Student: The target is a small secreted protein from the leotiomyceta fungi, with this sequence: MRFSITSAVAVLAGLTTSASAFVMTTYSDIHCKDTVQDVNVWDSTCATWPKGFKSFKITTWGGTHQRAYFFAPGNCGNLFTAIGKGYVDSTTHDFELGGCYNFDNTAINAVASYSA

The starting design is a 72-residue minibinder: QFRFIDRQIRRLSRKDSEKAKRLVRALRRIKRKFERLGSDDPEVVERGEEMAMQFLIDNAGEEYFQPQQQQQ

Here is the predicted structure of the unmutated complex.
């Protein structure tokens, strides 16, 4: 019997007018070489990782004016503690698609975003 | 141009609840504060938008930030 994989997505119903996410590949080193994971980071969510990641590449743009905040160590509860931030949409130039970004050997344990 | 704040005021103003009315009044206060600091300064606008988002995280949390399930 096949188990439904979509049960976690139903929790987000009614929160936003449209669901948007950017996709990134995360790495355990600072040079985007070790361990590839693709992850959707949904707008208006707080994504967390116990181990964290040290570098990333954006592989798919998020929604218009979606802005990401990167945290270590911590959670998404205080935006002013983020160690990095930027728009993850195609209309700004905060990031380049496929470019490798890092935080000077600091692991990121949480990412949040919202659309301005 | 306080795009995020204005969008949230519009969304919340459609709700018929006392909590939504309080949130709208607070968002308007934040907007006015940062308008006085300089609405033509991109850094001032960005700070105001971040303050408004932080306010909503603090006061309307689950409606604005949902936990995304943990990955490895």
């Amino acid at each position: 019997m096949r188990f439904s994989i979509t049960s976690a997505v139903a929790v987000l119903a009614g929160l936003t007018t449209s669901a948007s996410a950017f996709v990134m590949t995360t790495y355990s080193d600072i040079h985007c070489k070790d361990t590839v994971q693709d992850v959707n980071v949904w707008d208006s969510t707080c994504a967390t990782w116990p181990k964290g990641f040290k570098s990333f590449k954006i592989t798919t743009w998020g929604g218009t004016h979606q802005r990401a905040y990167f945290f270590a160590p911590g959670n998404c509860g205080n935006l002013f503690t983020a160690i990095g931030k930027g728009y993850v949409d195609s209309t700004t130039h905060d990031f380049e698609l496929g470019g490798c970004y890092n935080f000077d050997n600091t692991a990121i344990n949480a990412v949040a975003s919202y659309s301005a | 141009q306080f795009r995020f704040i204005d969008r949230q005021i519009r969304r919340l103003s459609r709700k018929d609840s006392e909590k939504a009315k309080r949130l709208v009044r607070a968002l308007r206060r934040i907007k006015r504060k940062f308008e006085r600091l300089g609405s033509d300064d991109p850094e001032v606008v960005e700070r105001g938008e971040e303050m408004a988002m932080q306010f909503l995280i603090d006061n309307a949390g689950e409606e604005y930030f949902q936990p995304q399930q943990q990955q490895q």

Where does it sit?

Tutor: Every structure and binding verdict here is computed, not measured. The binder's third helix lies against target L79, F80 and Y114, beside the positively charged R67 and K85. Its first helix meets the target's C-terminus, and its tail follows the target strand from S44 to T48.

Student: What does E50Y do in the third helix?

Tutor: It is predicted to impair binding severely. Binder E50 forms salt bridges with target R67 and K85, hydrogen-bonds to Y69 and rests against F80. With tyrosine, the binder cannot be placed reliably, plausibly because those basic residues lose a negative partner.

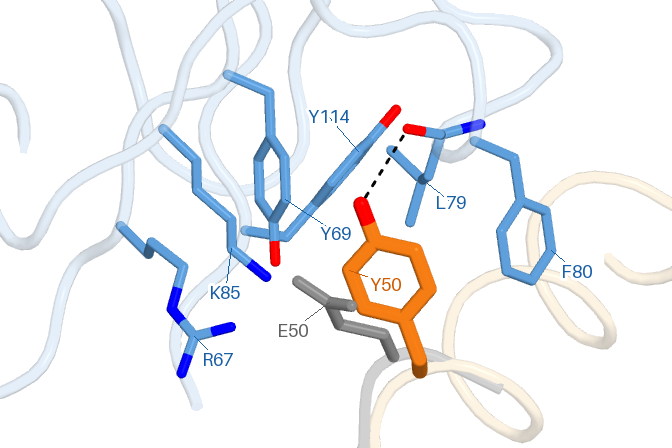
E50Y near target R67, Y69 and K85, with the old side chain gray, the new one orange and target residues blue. These views use one predicted model apiece and draw its polar contacts as dashes; a bond that most other predictions lack is treated as absent in the text.

Student: And Q72E, at the tail's tip?

Tutor: Predicted binding is essentially unchanged. Glutamine only grazes target W49, P50 and K51, while glutamate settles against them and hydrogen-bonds to the K51 backbone. The extra contacts bring no evident benefit, so the mutation is not kept.

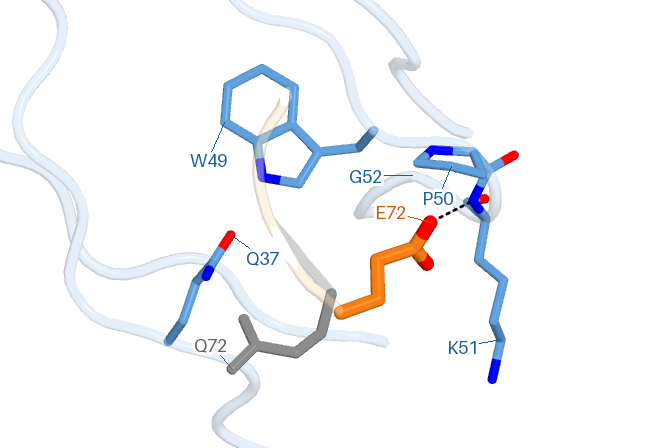
Q72E beside target W49, P50 and K51.

Student: What about E50L?

Tutor: A large impairment of binding is predicted, with no dependable pose. Leucine could suit target F80, but it cannot replace the salt bridges or the hydrogen bond, which again points to the carboxylate.

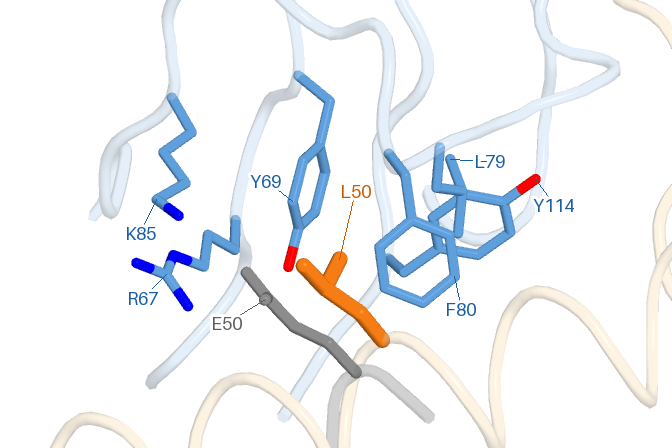
E50L with target R67, Y69, F80 and K85.

Student: How does Q54W fare, one helical turn along?

Tutor: It is expected to impair binding greatly. Binder Q54 hydrogen-bonds to the backbone of target G77 and L79 and leans on F80. Tryptophan yields no trustworthy arrangement, perhaps being too bulky for that loop.

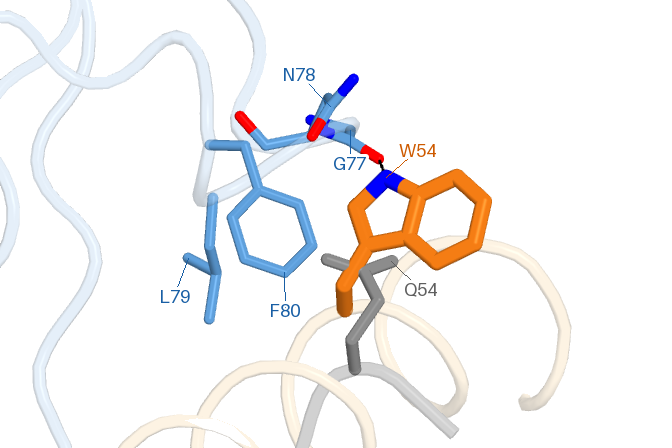
Q54W at target G77, N78, L79 and F80.

Student: And its neighbour, M53Y?

Tutor: This is predicted to impair binding. Tyrosine touches target L79 and Y114, as methionine does, but the binder shifts, and its R3, I57 and F65 lose packing against target H65, L79 and A112, respectively. The starting design remains the running best.

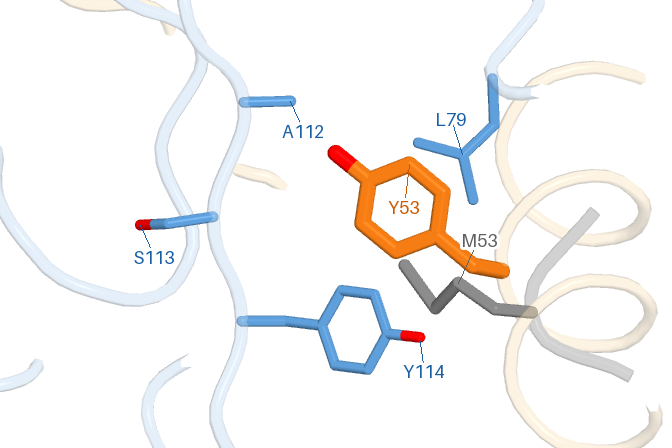
M53Y near target L79, A112 and Y114.

Student: What about M53W?

Tutor: Binding is predicted to improve, making this the running best. Tryptophan keeps the contacts with target L79 and Y114 and also reaches S44, T45 and A112, although a few contacts elsewhere go. Given the tyrosine result, the double ring's reach probably matters more than aromaticity alone.

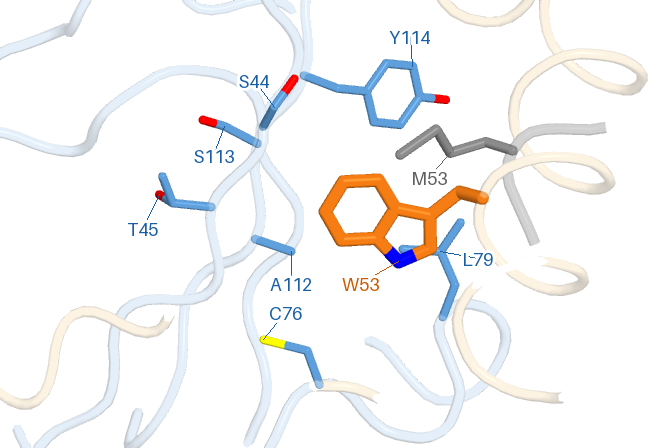
M53W among target S44, T45, L79, A112 and Y114.

Student: With W53 in place, what does Q54E do?

Tutor: It sharply impairs predicted binding and leaves the pose uncertain. Glutamate is about glutamine's size but cannot donate hydrogen bonds, so it may be a poor partner for the backbone carbonyls around target G77 and L79.

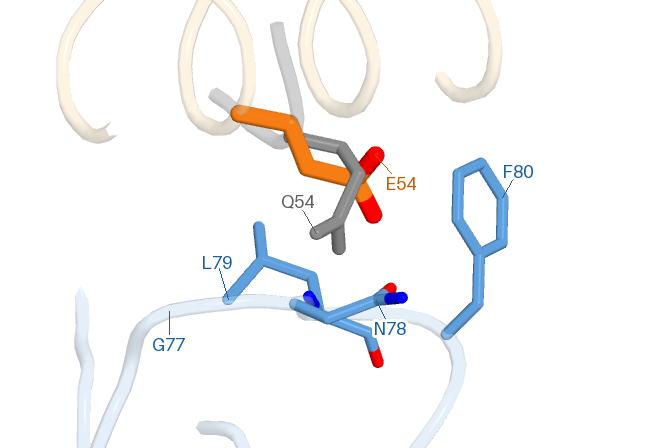
Q54E beside target G77 through F80.

Student: And Q54N?

Tutor: That is predicted to improve binding, and it joins the running best. Asparagine gives up target G77 and F80, keeps the L79 backbone bond, and both touches and hydrogen-bonds to N78. Binder W53 also gains a hydrogen bond to the target's C76 backbone. The shorter amide seems to fit this loop better.

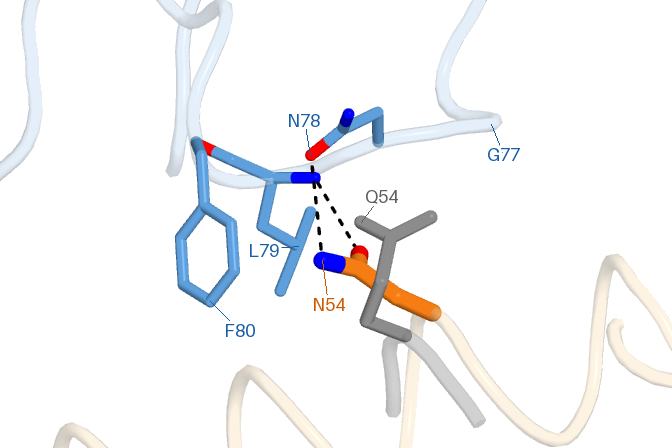
Q54N with target G77, N78, L79 and F80.

Student: What happens with Q69R in the tail?

Tutor: Predicted binding improves, so R69 is carried forward. Glutamine rests on target P50, whereas arginine merely brushes T48. Meanwhile, binder Q72 trades packing against target W49 for a backbone hydrogen bond with G52. These contacts don't clearly explain the gain.

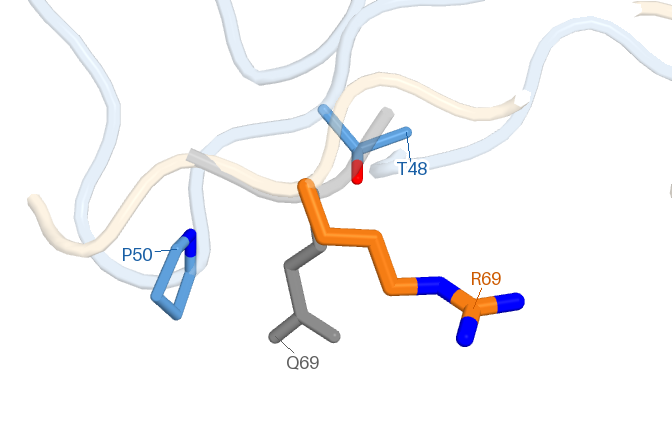
Q69R near target T48 and P50.

Student: And F65L, earlier in the tail?

Tutor: The prediction is heavily impaired binding. Binder F65 lies against target S44, and with leucine no reliable pose emerges. A broad, flat ring may be needed to seat the tail.

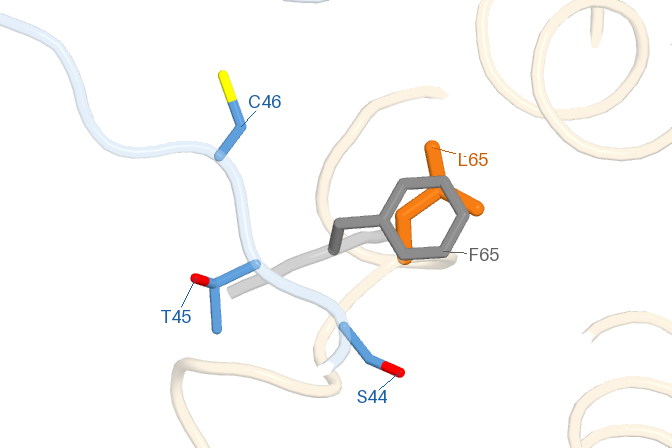
F65L laid onto the earlier design's pose, by target S44, T45 and C46.

Student: What does the combination E18P/I57Y/E62K do?

Tutor: It is predicted to improve binding, and all three mutations enter the running best. In the third helix, I57 touches target G77, while tyrosine covers both C76 and G77. Binder position 18, in the second helix, has no steady contact either way, and loop position 62 loses a faint one with target N75. Tyrosine is a tempting explanation, but no variant isolates it.

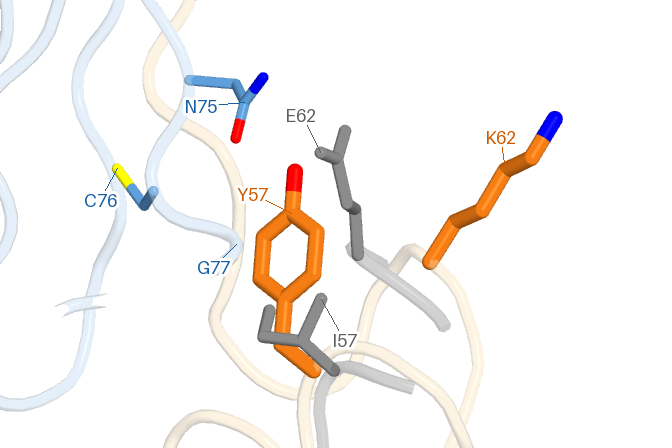
I57Y/E62K near target N75, C76 and G77.

Student: How about Q72V?

Tutor: It leaves predicted binding about level, so Q72 stays. In the running best, that glutamine touches target V36 and W49 and pairs backbone to backbone with K51. Valine loses only the W49 contact, suggesting that this side chain matters little.

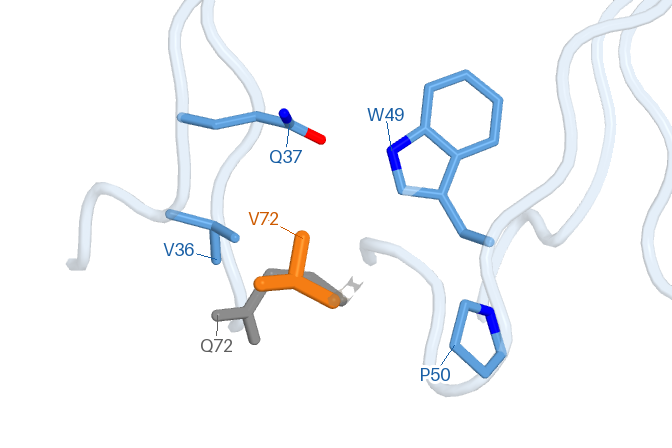
Q72V beside target V36, Q37, W49 and P50.

Student: And P67A?

Tutor: Binding is predicted to be greatly impaired. Proline hardly meets target C46, and alanine only skims W42 and T45. However, binder F65 loses its contact with target S44, and binder Q68 its hydrogen bond to target T45. Proline's rigid ring may hold those neighbours in position.

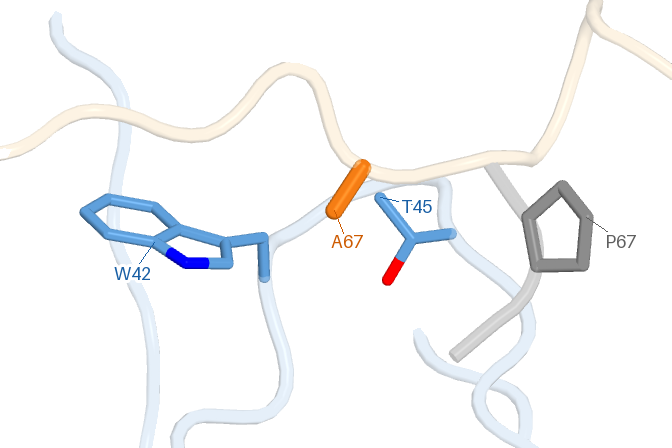
P67A near target W42 and T45, with the old binder laid onto the new pose.

Student: What does Q68W do?

Tutor: It strongly impairs modelled binding. Binder Q68 hydrogen-bonds to target T45 and the backbone of N40 and W42, while its own backbone pairs with C46 and T48. Tryptophan retains only packing against T45, presumably because its bulk cannot fit where the slender amide does.

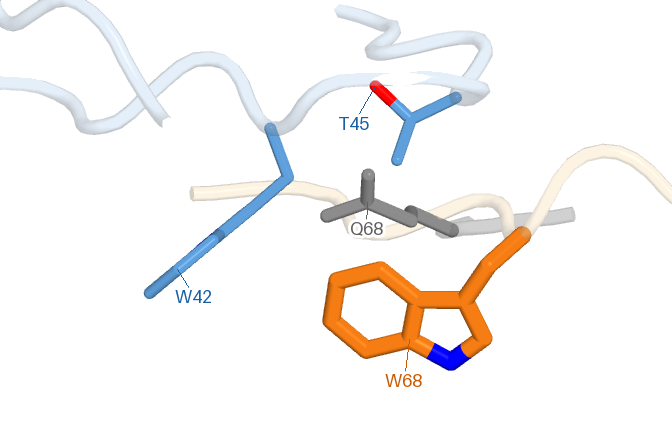
Q68W by target W42 and T45, with the old binder overlaid on the new pose.

Student: And F65N?

Tutor: This is predicted to impair binding severely. F65 now lies on target S44 and T45 and shares a backbone hydrogen bond with C46. Asparagine holds no steady contact, and binder Q68 and Q70 lose hydrogen bonds too. Together with leucine, this suggests that the ring anchors the tail.

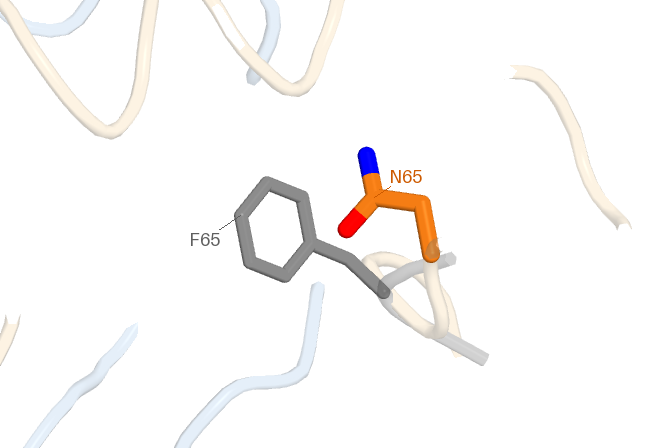
F65N, with the old binder laid onto the new pose.

Student: What about R47G/E50P/Q72S?

Tutor: Together they are expected to impair binding greatly. Glycine nearly loses arginine's contact with target F80. Proline still touches target L79 and F80 but forfeits the Y69 hydrogen bond and K85 salt bridge, while serine keeps only the backbone bond to target K51. Glycine and proline also tend to destabilize helices, though the blame cannot be apportioned.

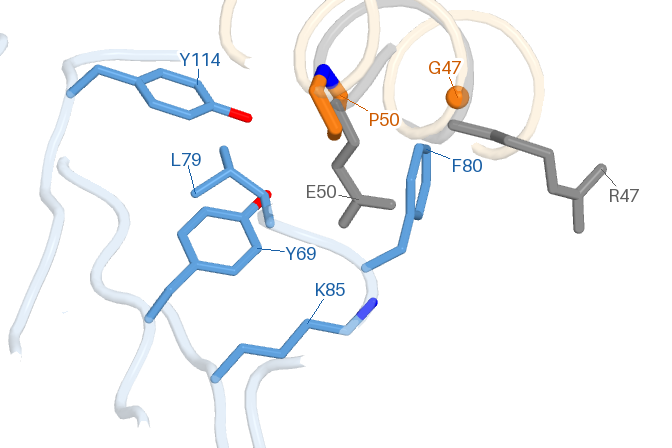
R47G/E50P near target Y69, L79, F80 and K85.

Student: And R47S/M51I/N54E?

Tutor: Predicted binding is much impaired. Binder R47 and M51 both rest on target F80, and neither replacement keeps a steady contact. Glutamate retains the target L79 backbone bond and touches L79 and F80, but loses N78. That echoes Q54E, although any of the three mutations could contribute.

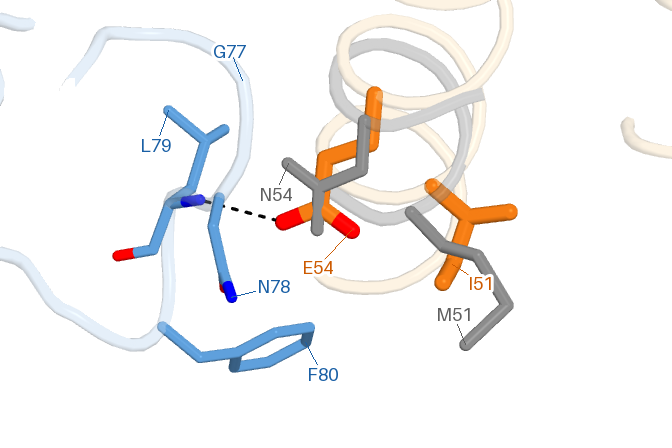
M51I/N54E beside target N78, L79 and F80.

Student: How does N54Y fare?

Tutor: It is predicted to impair binding by a wide margin. Tyrosine still touches target N78, but asparagine's hydrogen bonds to N78 and the L79 backbone vanish. As with tryptophan, a large ring seems a poor substitute for an amide here.

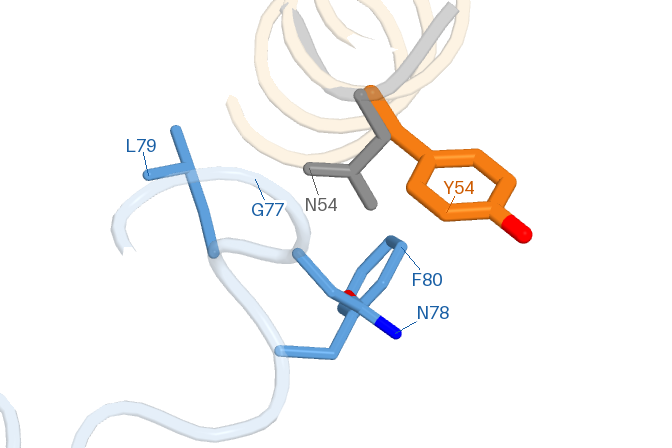
N54Y at target G77, N78, L79 and F80.

Student: And Q68Y?

Tutor: Severely impaired binding is the prediction. Of glutamine's network, tyrosine keeps just the packing against target T45 and the backbone bond with C46. Binder F65 and Q70 also lose contacts, as with Q68W, so a ring here probably dislodges the surrounding tail.

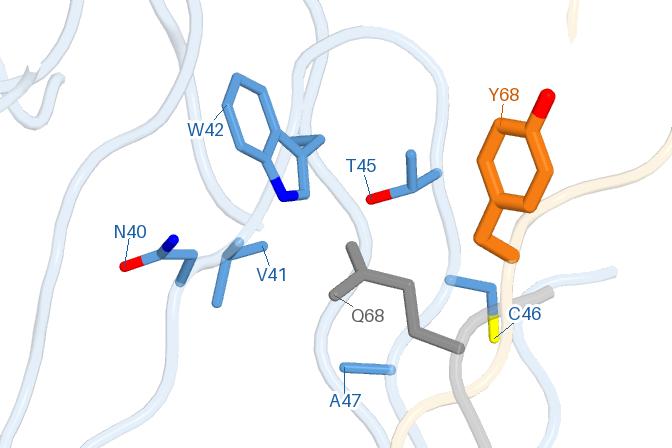
Q68Y among target N40, W42, T45 and C46.

Student: Which design comes out best overall?

Tutor: The one carrying E18P/M53W/Q54N/I57Y/E62K/Q69R, which has a confidently modelled interface and is predicted to bind far better than the start: QFRFIDRQIRRLSRKDSPKAKRLVRALRRIKRKFERLGSDDPEVVERGEEMAWNFLYDNAGKEYFQPQRQQQ

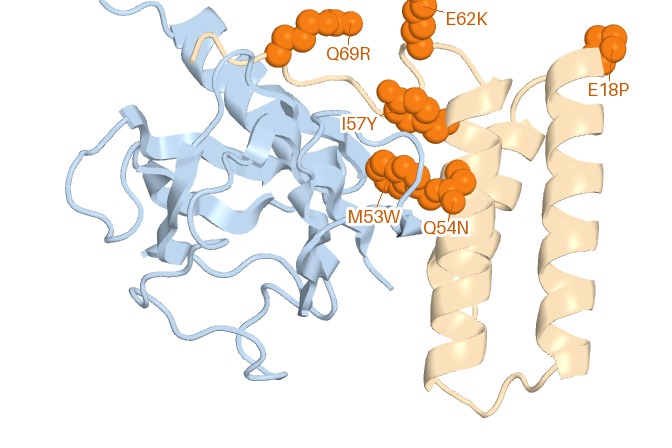
The whole final complex, with the target pale blue, the binder pale orange and side chains that differ from the start as orange spheres.

Student: So what does this target want from a binder?

Tutor: On the binder's third helix, the predictions favor glutamate at 50, facing target Y69 and K85; tryptophan at 53, spanning target S44, L79, A112 and Y114; and a short, neutral amide at 54 for target N78 and the L79 backbone. Binder R47 and M51 cover target F80, and binder Y57 covers target C76 and G77, though these three are only varied in combinations.

In the tail, they favor phenylalanine at 65, proline at 67 and glutamine at 68, which together appear to hold the binder along the target strand. Arginine at 69 helps for unclear reasons, and position 72 is tolerant. They disfavor removing the charge at 50, tyrosine at 53, an acid or large ring at 54, smaller side chains at 65, alanine at 67 and aromatics at 68.